The site on the YopX protein domain-containing protein from Bacillota posed a mixed chemical problem. Aromatic and aliphatic side chains lay among acidic residues and exposed backbone, so a binder had to cover nonpolar surface while leaving the polar groups with either water or a partner. The binder here was a nanobody (VHH).

Target sequence: MRMKTGKYYIGDPCYVVEDQNDWIKLLEDTNYFENKNQSYKGQPIYCGGTAYGDGCYESNKGKCYGVDAGLLGIMPVEVIDIPETEAEFLGSIETFDKDFDVEIGKGLFIFGDIIIDTRE

Starting nanobody: QVKLEESGGGLVQAGRSLRLSCAASEHLENFSPMGWFRQAPGKERESVAVIWIKSGGTSYADSVKGRFTISRDNAKKTLYLQMNSLKPEDTAVYYCAAVDRSSGYKYSWGQGTQVTVSS

Structure prediction before any mutation:
Amino acid sequence: MRMKTGKYYIGDPCYVVEDQNDWIKLLEDTNYFENKNQSYKGQPIYCGGTAYGDGCYESNKGKCYGVDAGLLGIMPVEVIDIPETEAEFLGSIETFDKDFDVEIGKGLFIFGDIIIDTRE
Amino acid sequence: QVKLEESGGGLVQAGRSLRLSCAASEHLENFSPMGWFRQAPGKERESVAVIWIKSGGTSYADSVKGRFTISRDNAKKTLYLQMNSLKPEDTAVYYCAAVDRSSGYKYSWGQGTQVTVSS
């Protein structure tokens, strides 16, 4: 999957979707993130389940990503419900200066040059 | 609603240490994550350190890595921030925050404690 250049949150989506009705609707619209095409507030997102559910998973760049809904994903900062400065420590805020590739499968998460392997 | 109360702030000389405490009204395991934020005059509030209570994973702002350590004591329902090698740039109001899992992952915030580092 190819994402547009821009600024993104990477982390558990449960931290950045504040309204419970919005969260329930997001789960329903994405078939609990099983759908290949996902959107939130009219923007493409991509989230999926971690291999072992909740935990703290380290990226290839050494950052620990906390997980409380068993999920990790990528969302444009324009759609997250909390300030970037708060989201930055719940996950990461990343700027991609060019279009980039995103892949999620069987607990492996690839967001451009950032790799989170939750199978380990 | 959970109540968070910070203590341990004060005036300290650069190069010295302080330990902040945050007492919670509930068991810490009801939250994930918990953390410390700070706000200096004229600046936006920024995250300083975060801990995921169950896993023990931590994350730190680059400006405090190696100097600050977040920890907790579940029996005392208390979150800590050990601040070593303090610099004038660390001067801010420090806030304890928790993400309450029972409230749809909303933040609860303490009232803040002032830390002032003199050169």
């Amino acid at each position: 999957m190819r994402m547009k250049t821009g600024k993104y949150y990477i982390g558990d989506p449960c931290y950045v979707v504040e309204d419970q009705n919005d969260w329930i609707k997001l789960l329903e619209d994405t078939n609990y993130f099983e759908n290949k095409n996902q959107s939130y507030k009219g923007q493409p997102i991509y989230c999926g389940g971690t291999a072992y559910g909740d935990g703290c998973y380290e990226s290839n760049k050494g950052k620990c990503y906390g997980v409380d809904a068993g999920l990790l994903g990528i969302m444009p900062v324009e759609v997250i419900d909390i300030p970037e400065t708060e989201a930055e420590f719940l996950g990461s805020i990343e700027t991609f200066d060019k279009d980039f590739d995103v892949e999620i499968g069987k607990g492996l998460f690839i967001f451009g040059d950032i790799i989170i392997d939750t199978r380990e | 609603q959970v109540k968070l109360e910070e203590s341990g702030g004060g005036l300290v000389q650069a190069g010295r240490s302080l330990r902040l405490s945050c007492a919670a009204s509930e068991h810490l395991e009801n939250f994930s994550p918990m953390g410390w934020f700070r706000q200096a005059p004229g600046k936006e509030r920024e995250s300083v350190a975060v801990i995921w209570i169950k896993s023990g994973g931590t994350s730190y702002a680059d400006s405090v890595k190696g100097r600050f350590t977040i920890s907790r004591d579940n029996a005392k329902k208390t979150l800590y921030l050990q601040m070593n090698s303090l610099k004038p740039e660390d001067t801010a109001v420090y806030y304890c925050a928790a993400v309450d899992r029972s409230s749809g992952y909303k933040y609860s915030w303490g009232q803040g404690t002032q830390v002032t580092v003199s050169s």

All structures and binding changes were computed, and none was measured at the bench. Numbering runs sequentially along each chain and follows no antibody scheme.

In the starting model, the nanobody's P33, W52, Y105 and Y107 covered target Y15 and L90 between them, while its S47, V50 and A61 lay against target F89. Binder S32, R101 and Y105 made polar contacts with target D68. This design was the first lead.

With R to H at position 101 introduced in CDR3, the predicted affinity for the target held about steady. The arginine had formed salt bridges with target D54 and D68, whereas the histidine only rested against D68. Those charge pairs apparently contributed little net benefit, as is common when water competes for them. The current lead kept R101.

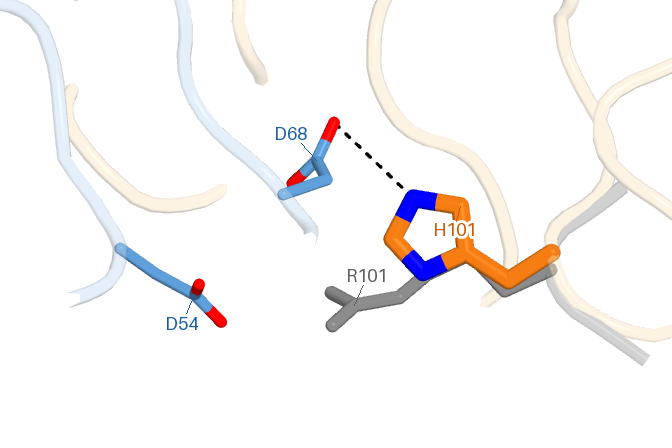
R to H at position 101 near target D54 and D68, with the old side chain gray, the new one orange and target residues blue. Here and below, any dashes link polar atoms that lie close in one sampled model; some don't hold up in repeat predictions, and the text doesn't count them.

Under Y to F at position 105 and Y to L at position 107, both in CDR3, modelled affinity went up. F105 stayed against target C14, Y15 and D68 but lacked the tyrosine's hydrogen bond to the D68 backbone. Residue 107 shifted from target L90 to E86 and F89, and a backbone hydrogen bond from binder R45 to target T85 disappeared. Nonpolar contact with F89 may have outweighed the lost bonds, although neither substitution could be credited alone. Both were carried forward.

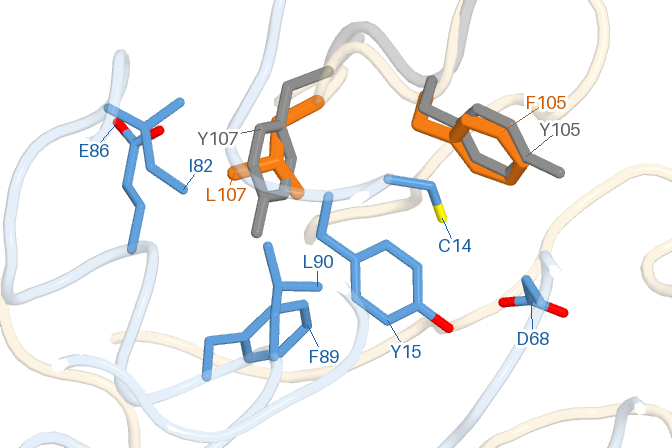
Y to F at position 105 and Y to L at position 107, with target C14, Y15, D68, E86, F89 and L90.

S to D at position 32 in CDR1, compared with the current lead, was predicted to enhance affinity. The serine had hydrogen-bonded to target D68, while the aspartate found no lasting partner on the target. Elsewhere, binder S59 traded its hydrogen bond to target K63 for one to the backbone of target C64. These contacts did not clearly explain the gain. D32 was retained.

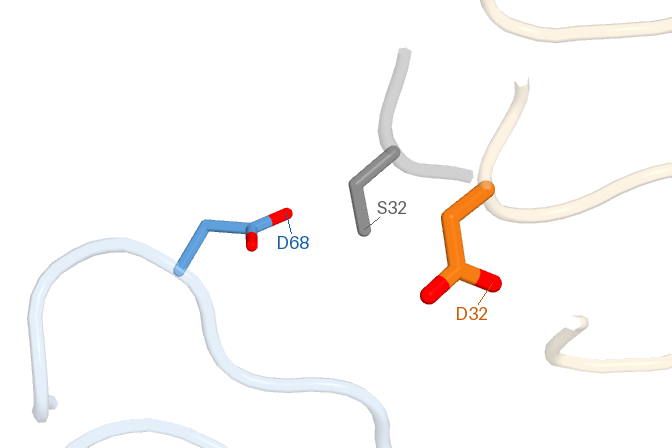
S to D at position 32, beside target D68.

The short version for W to S at position 52: much worse predicted binding. This CDR2 tryptophan had spanned target Y15, C56, G66 and L90, and with serine there the complex could not be modelled reliably. A small hydroxyl side chain probably could not replace the broad surface of the indole. W52 stayed.

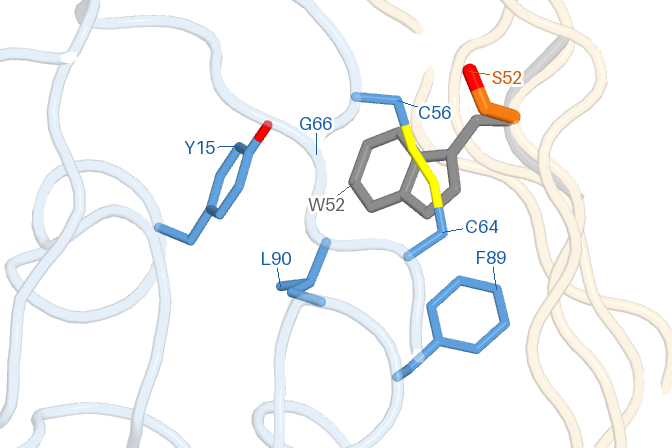
W to S at position 52, overlaid on the earlier design's pose, with target Y15, C56, G66 and L90.

With S to R at position 55 in CDR2, computed affinity was essentially unchanged. The serine had only grazed target C56. The arginine lay along target G55 and C56, hydrogen-bonded to the backbone of G55 and V67, and formed a salt bridge with D68. The cost of desolvating and ordering a long charged side chain may have cancelled these additions, and the substitution was not adopted.

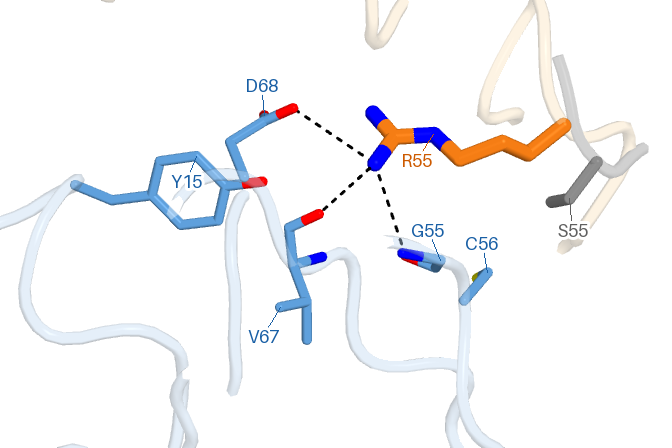
S to R at position 55, with target G55, C56, V67 and D68.

Under G to F at position 57 and S to Y at position 59, expected affinity dropped sharply. In the current lead, both CDR2 residues faced target C64, with G57 brushing it and S59 hydrogen-bonding to its backbone. The variant had no dependable binding geometry. Two aromatic rings may have been too bulky for this close approach to the target strand, and both were discarded.

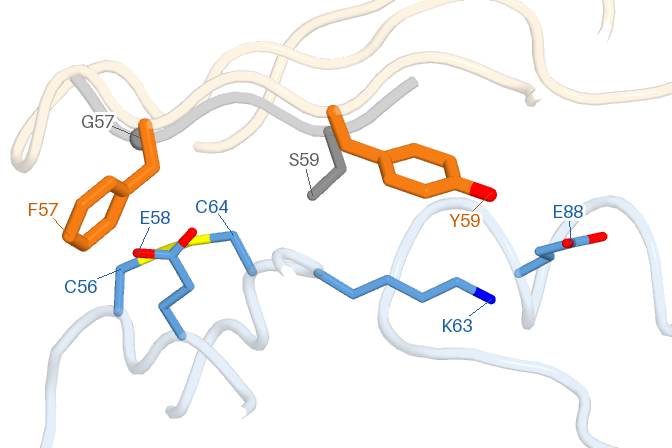
G to F at position 57 and S to Y at position 59, near target C56, K63 and C64.

L to F at position 107 was predicted to enhance affinity greatly over the current lead. The phenylalanine kept the leucine's contacts with target E86 and F89 and also reached L90, while binder V99 gained contact with F89. A flat, nonpolar ring seemed to cover this helical patch more completely than leucine or the original tyrosine had. This variant became the current lead.

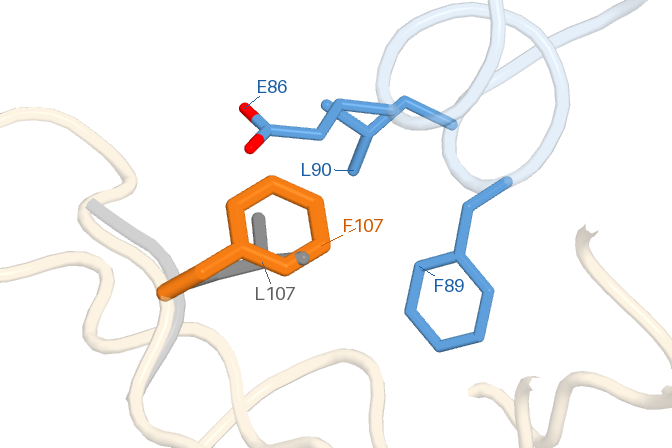
L to F at position 107, against target E86, F89 and L90.

For S to N at position 102, the prediction was likely no change in binding. Neither side chain at this CDR3 position made a persistent contact with the target, so exchanging one small polar group for another presumably left the interface alone. S102 remained.

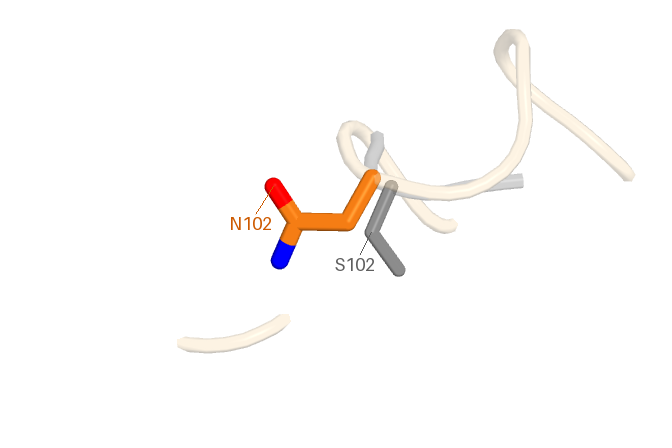
S to N at position 102, with no target residue near enough to be drawn.

With G to R at position 35 and S to P at position 59 introduced, predicted affinity fell steeply. G35 in CDR1 had lightly touched target F89, and S59 had bonded to the backbone of target C64. No trustworthy arrangement of the complex emerged. Arginine may have lacked room, and proline both removes the hydroxyl and constrains the backbone, so either could have been responsible. Neither was kept.

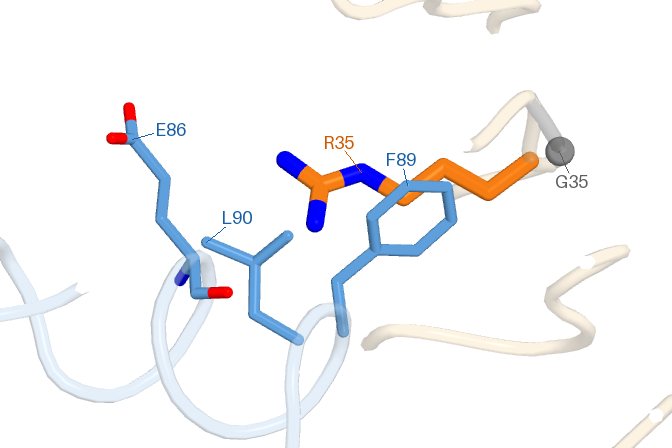
G to R at position 35, overlaid on the earlier design's pose, with target E86, F89 and L90.

Under W to Y at position 52 and F to H at position 107, modelled affinity went far down. W52 had covered target Y15, C56, G66 and L90, and F107 had covered target E86, F89 and L90. Their replacements could not be placed with confidence. Both new rings were smaller and more polar, suggesting that aromatic character alone was insufficient at one or both positions. The current lead stood.

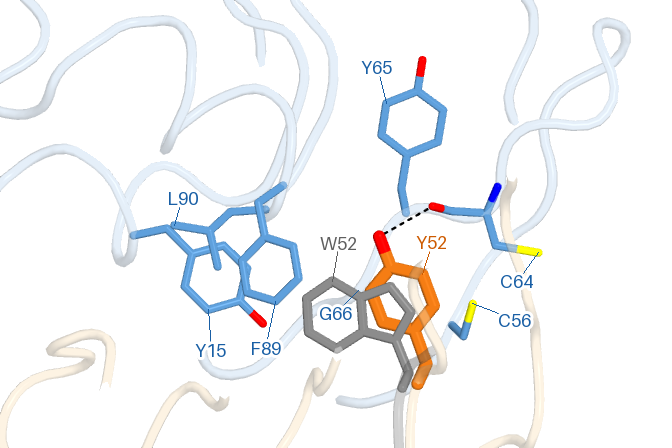
W to Y at position 52, among target Y15, C56, G66 and L90.

R to H at position 101 together with F to V at position 105 was predicted to roughly preserve affinity. H101 replaced the salt bridge to target D68 with a hydrogen bond and also touched target Y15. V105 kept contact with Y15 and gained target L90, but gave up C14 and D68. This part of CDR3 appeared able to redistribute its contacts at little cost. The pair was not carried forward.

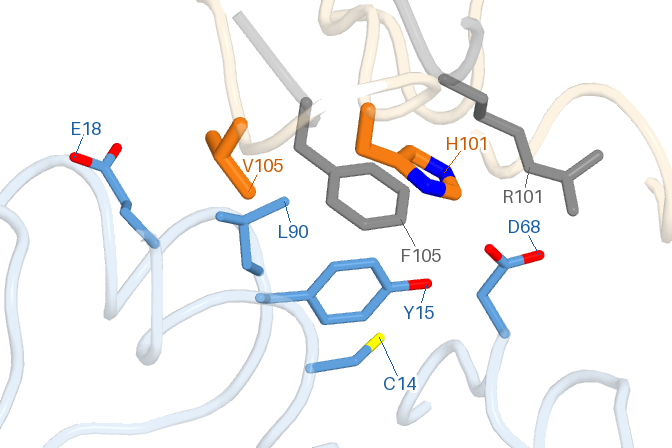
R to H at position 101 and F to V at position 105, with target C14, Y15, D68 and L90.

The short version for V to F at position 99 with F to V at position 107: worse expected binding. In CDR3, F99 added target Y15 to that position's contacts with F89 and L90, but V107 no longer reached L90. Among other shifts, binder S47 left target F89 and binder F105 left target D68. A ring at position 99 apparently did not stand in for one at 107, and the variant was set aside.

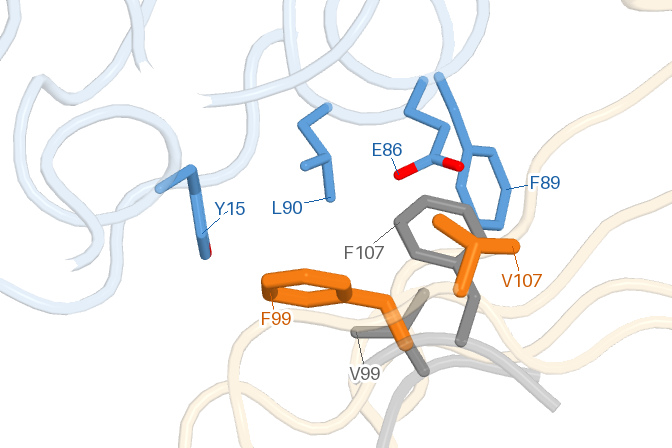
V to F at position 99 and F to V at position 107, with target Y15, E86, F89 and L90.

With P to F at position 33 in CDR1 and V to T at position 99, computed affinity fell markedly. Both original residues had sat against target F89 and L90, and the variant yielded no reliable model of the interface. Phenylalanine may have crowded the patch or reshaped the loop, while threonine would have brought a hydroxyl to a nonpolar surface. P33 and V99 were retained.

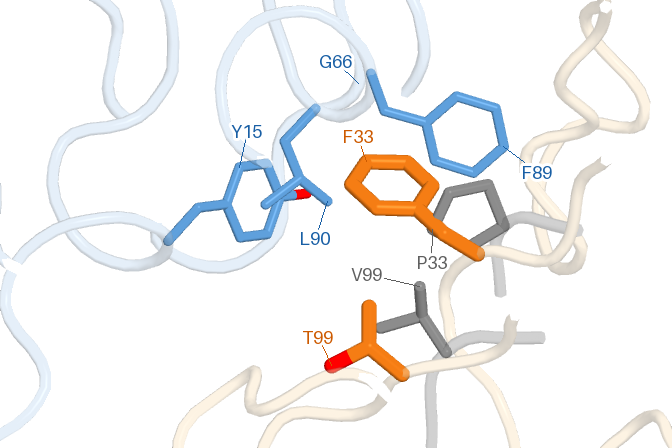
P to F at position 33 and V to T at position 99, near target Y15, F89 and L90.

Under S to Y at position 55 and F to Y at position 105, predicted affinity went up. Where the serine had scarcely reached target C56, Y55 lay against target D54 and G55. Y105 preserved the ring contacts with target C14, Y15 and D68 and added a hydrogen bond to D68. Wider coverage, the new bond or both could have helped. The two tyrosines entered the current lead.

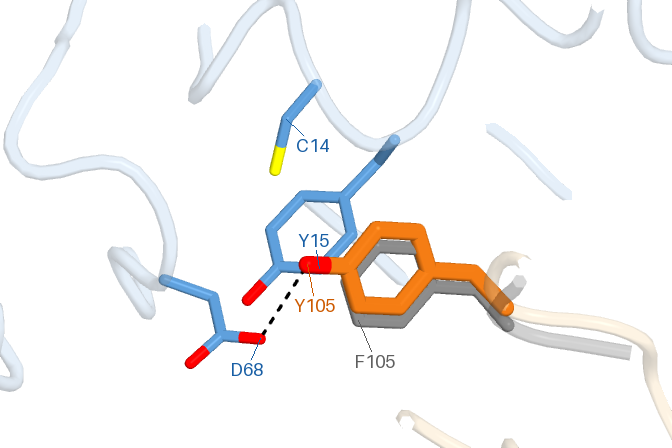
F to Y at position 105, with target C14, Y15 and D68.

G to Q at position 57 with Y to W at position 105, compared with the current lead, was predicted to reduce affinity. Q57 pressed against target C56 and C64, which the glycine had only skimmed, and binder Y55 moved from target D54 to C56. W105 kept the tyrosine's neighbours but lost its hydrogen bond to target D68. Crowding in CDR2 and the missing bond were both plausible causes, and neither substitution was kept.

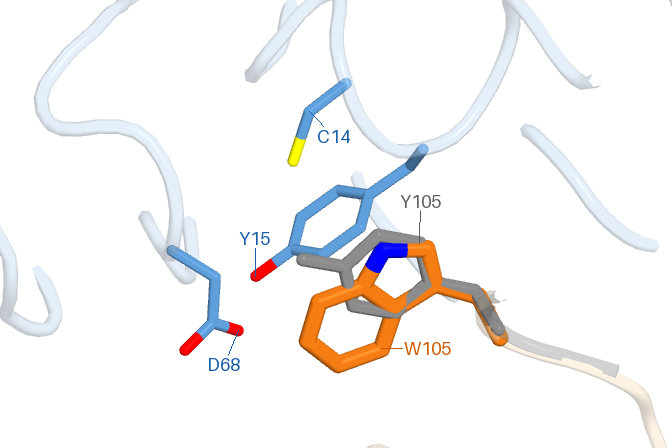
Y to W at position 105, with target C14, Y15 and D68.

For Y to Q at position 55 with F to V at position 107, the prediction was much weaker binding. Q55 touched target G55 and C56 rather than D54 and G55, and V107 again fell short of target L90. Binder Y105 also lost its contact with target C14 and its hydrogen bond to D68. Removing both rings seemed to loosen the interface beyond the substituted positions. The current lead was unchanged.

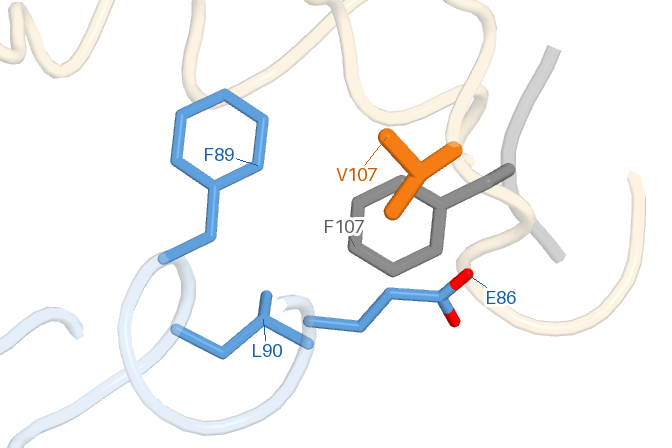
F to V at position 107, facing target E86, F89 and L90.

With G to V at position 57 introduced alone, modelled affinity fell. The valine made fuller contact with target C56 and C64, and binder Y55 gained a hydrogen bond to the backbone of target G55. However, Y55 left target D54, and binder S59 lost its bond to the C64 backbone. A side chain here probably disturbed how CDR2 met the strand, consistent with the earlier phenylalanine and glutamine variants. G57 stayed.

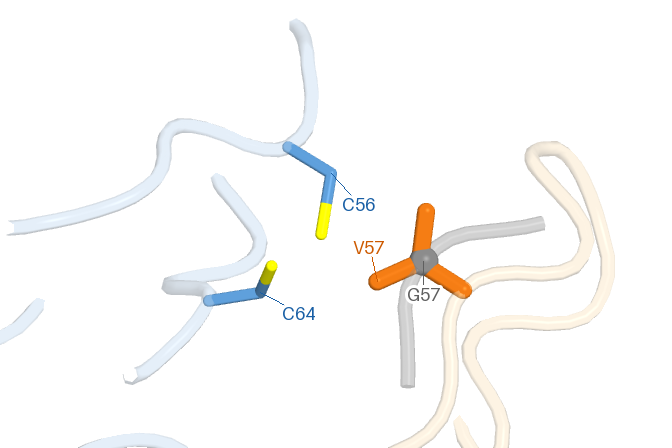
G to V at position 57, beside target C56 and C64.

Under F to W at position 107, expected affinity went down. The tryptophan reached target E86, F89 and L90 just as phenylalanine had, but binder V99 lost contact with F89 and L90. The larger ring may have occupied the patch at its neighbour's expense, so F107 was retained.

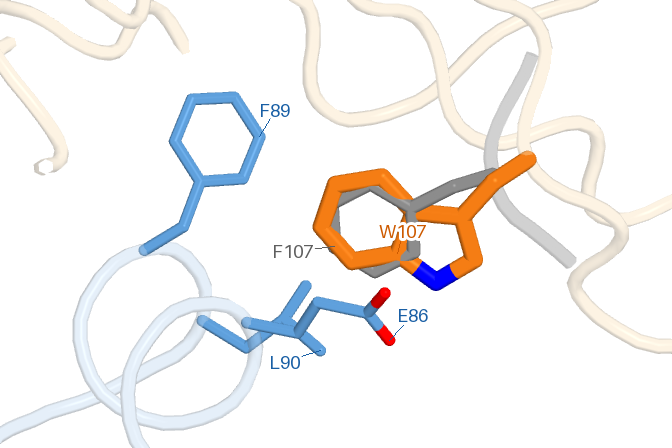
F to W at position 107, with target E86, F89 and L90.

V to L at position 50 with S to Y at position 59, both in CDR2, was predicted to reduce affinity severely. L50 still met target F89, while Y59 leaned on target K63 in place of the serine's bond to the C64 backbone. Binder S47 lost target F89, and binder Y105 lost its hydrogen bond to target D68. Added bulk at either position may have shifted the whole binding face. The variant was dropped.

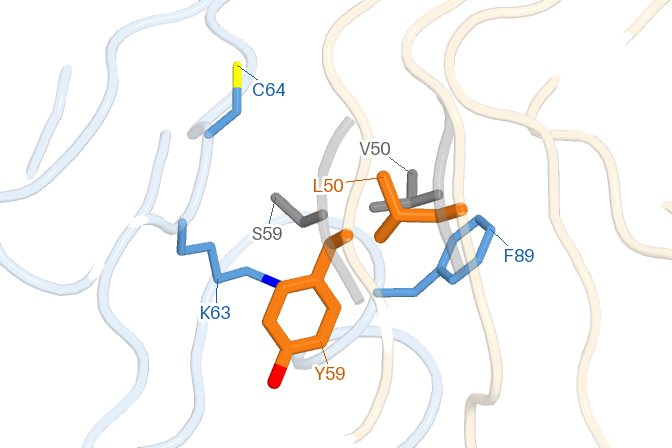
V to L at position 50 and S to Y at position 59, with target K63, C64 and F89.

The best design overall was the lead that combined S to D at position 32, S to Y at position 55 and Y to F at position 107, with position 105 back at its original tyrosine. It was predicted to bind far better than the starting nanobody, and its interface was modelled with confidence.

Final nanobody: QVKLEESGGGLVQAGRSLRLSCAASEHLENFDPMGWFRQAPGKERESVAVIWIKYGGTSYADSVKGRFTISRDNAKKTLYLQMNSLKPEDTAVYYCAAVDRSSGYKFSWGQGTQVTVSS

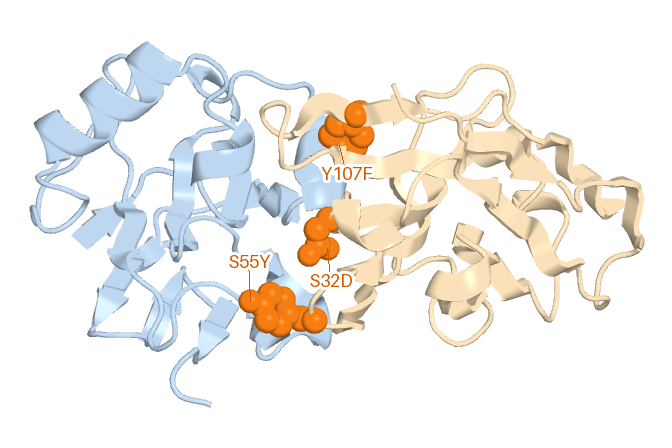
The final complex, with the target pale blue, the binder pale orange and the side chains that differ from the start shown as orange spheres.

Overall, the predictions favored closely fitted nonpolar coverage of target F89 and L90, supplied by binder P33, F37, V50, V99 and F107, with S47 alongside. Phenylalanine at position 107 had the clearest support, since it outperformed both leucine and tryptophan in single substitutions. In CDR2, the predictions favored a broad tryptophan at 52 across target Y15, C56, G66 and L90, glycine at 57, and a small hydrogen-bonding serine at 59 against the target C64 backbone, although 59 was only ever changed in pairs. Tyrosines at 55 and 105 were favored together beside target D54 and D68, and aspartate at 32 was favored without a clear structural reason.

Salt bridges from binder positions 55 and 101 brought no evident predicted advantage, and position 102 tolerated asparagine. The changes to avoid, by these predictions, were shrinking the rings at 52 or 107, enlarging 107, and placing a side chain at 57. On the weaker evidence of paired substitutions, added bulk at 33, 35, 50 or 59 was also disfavored.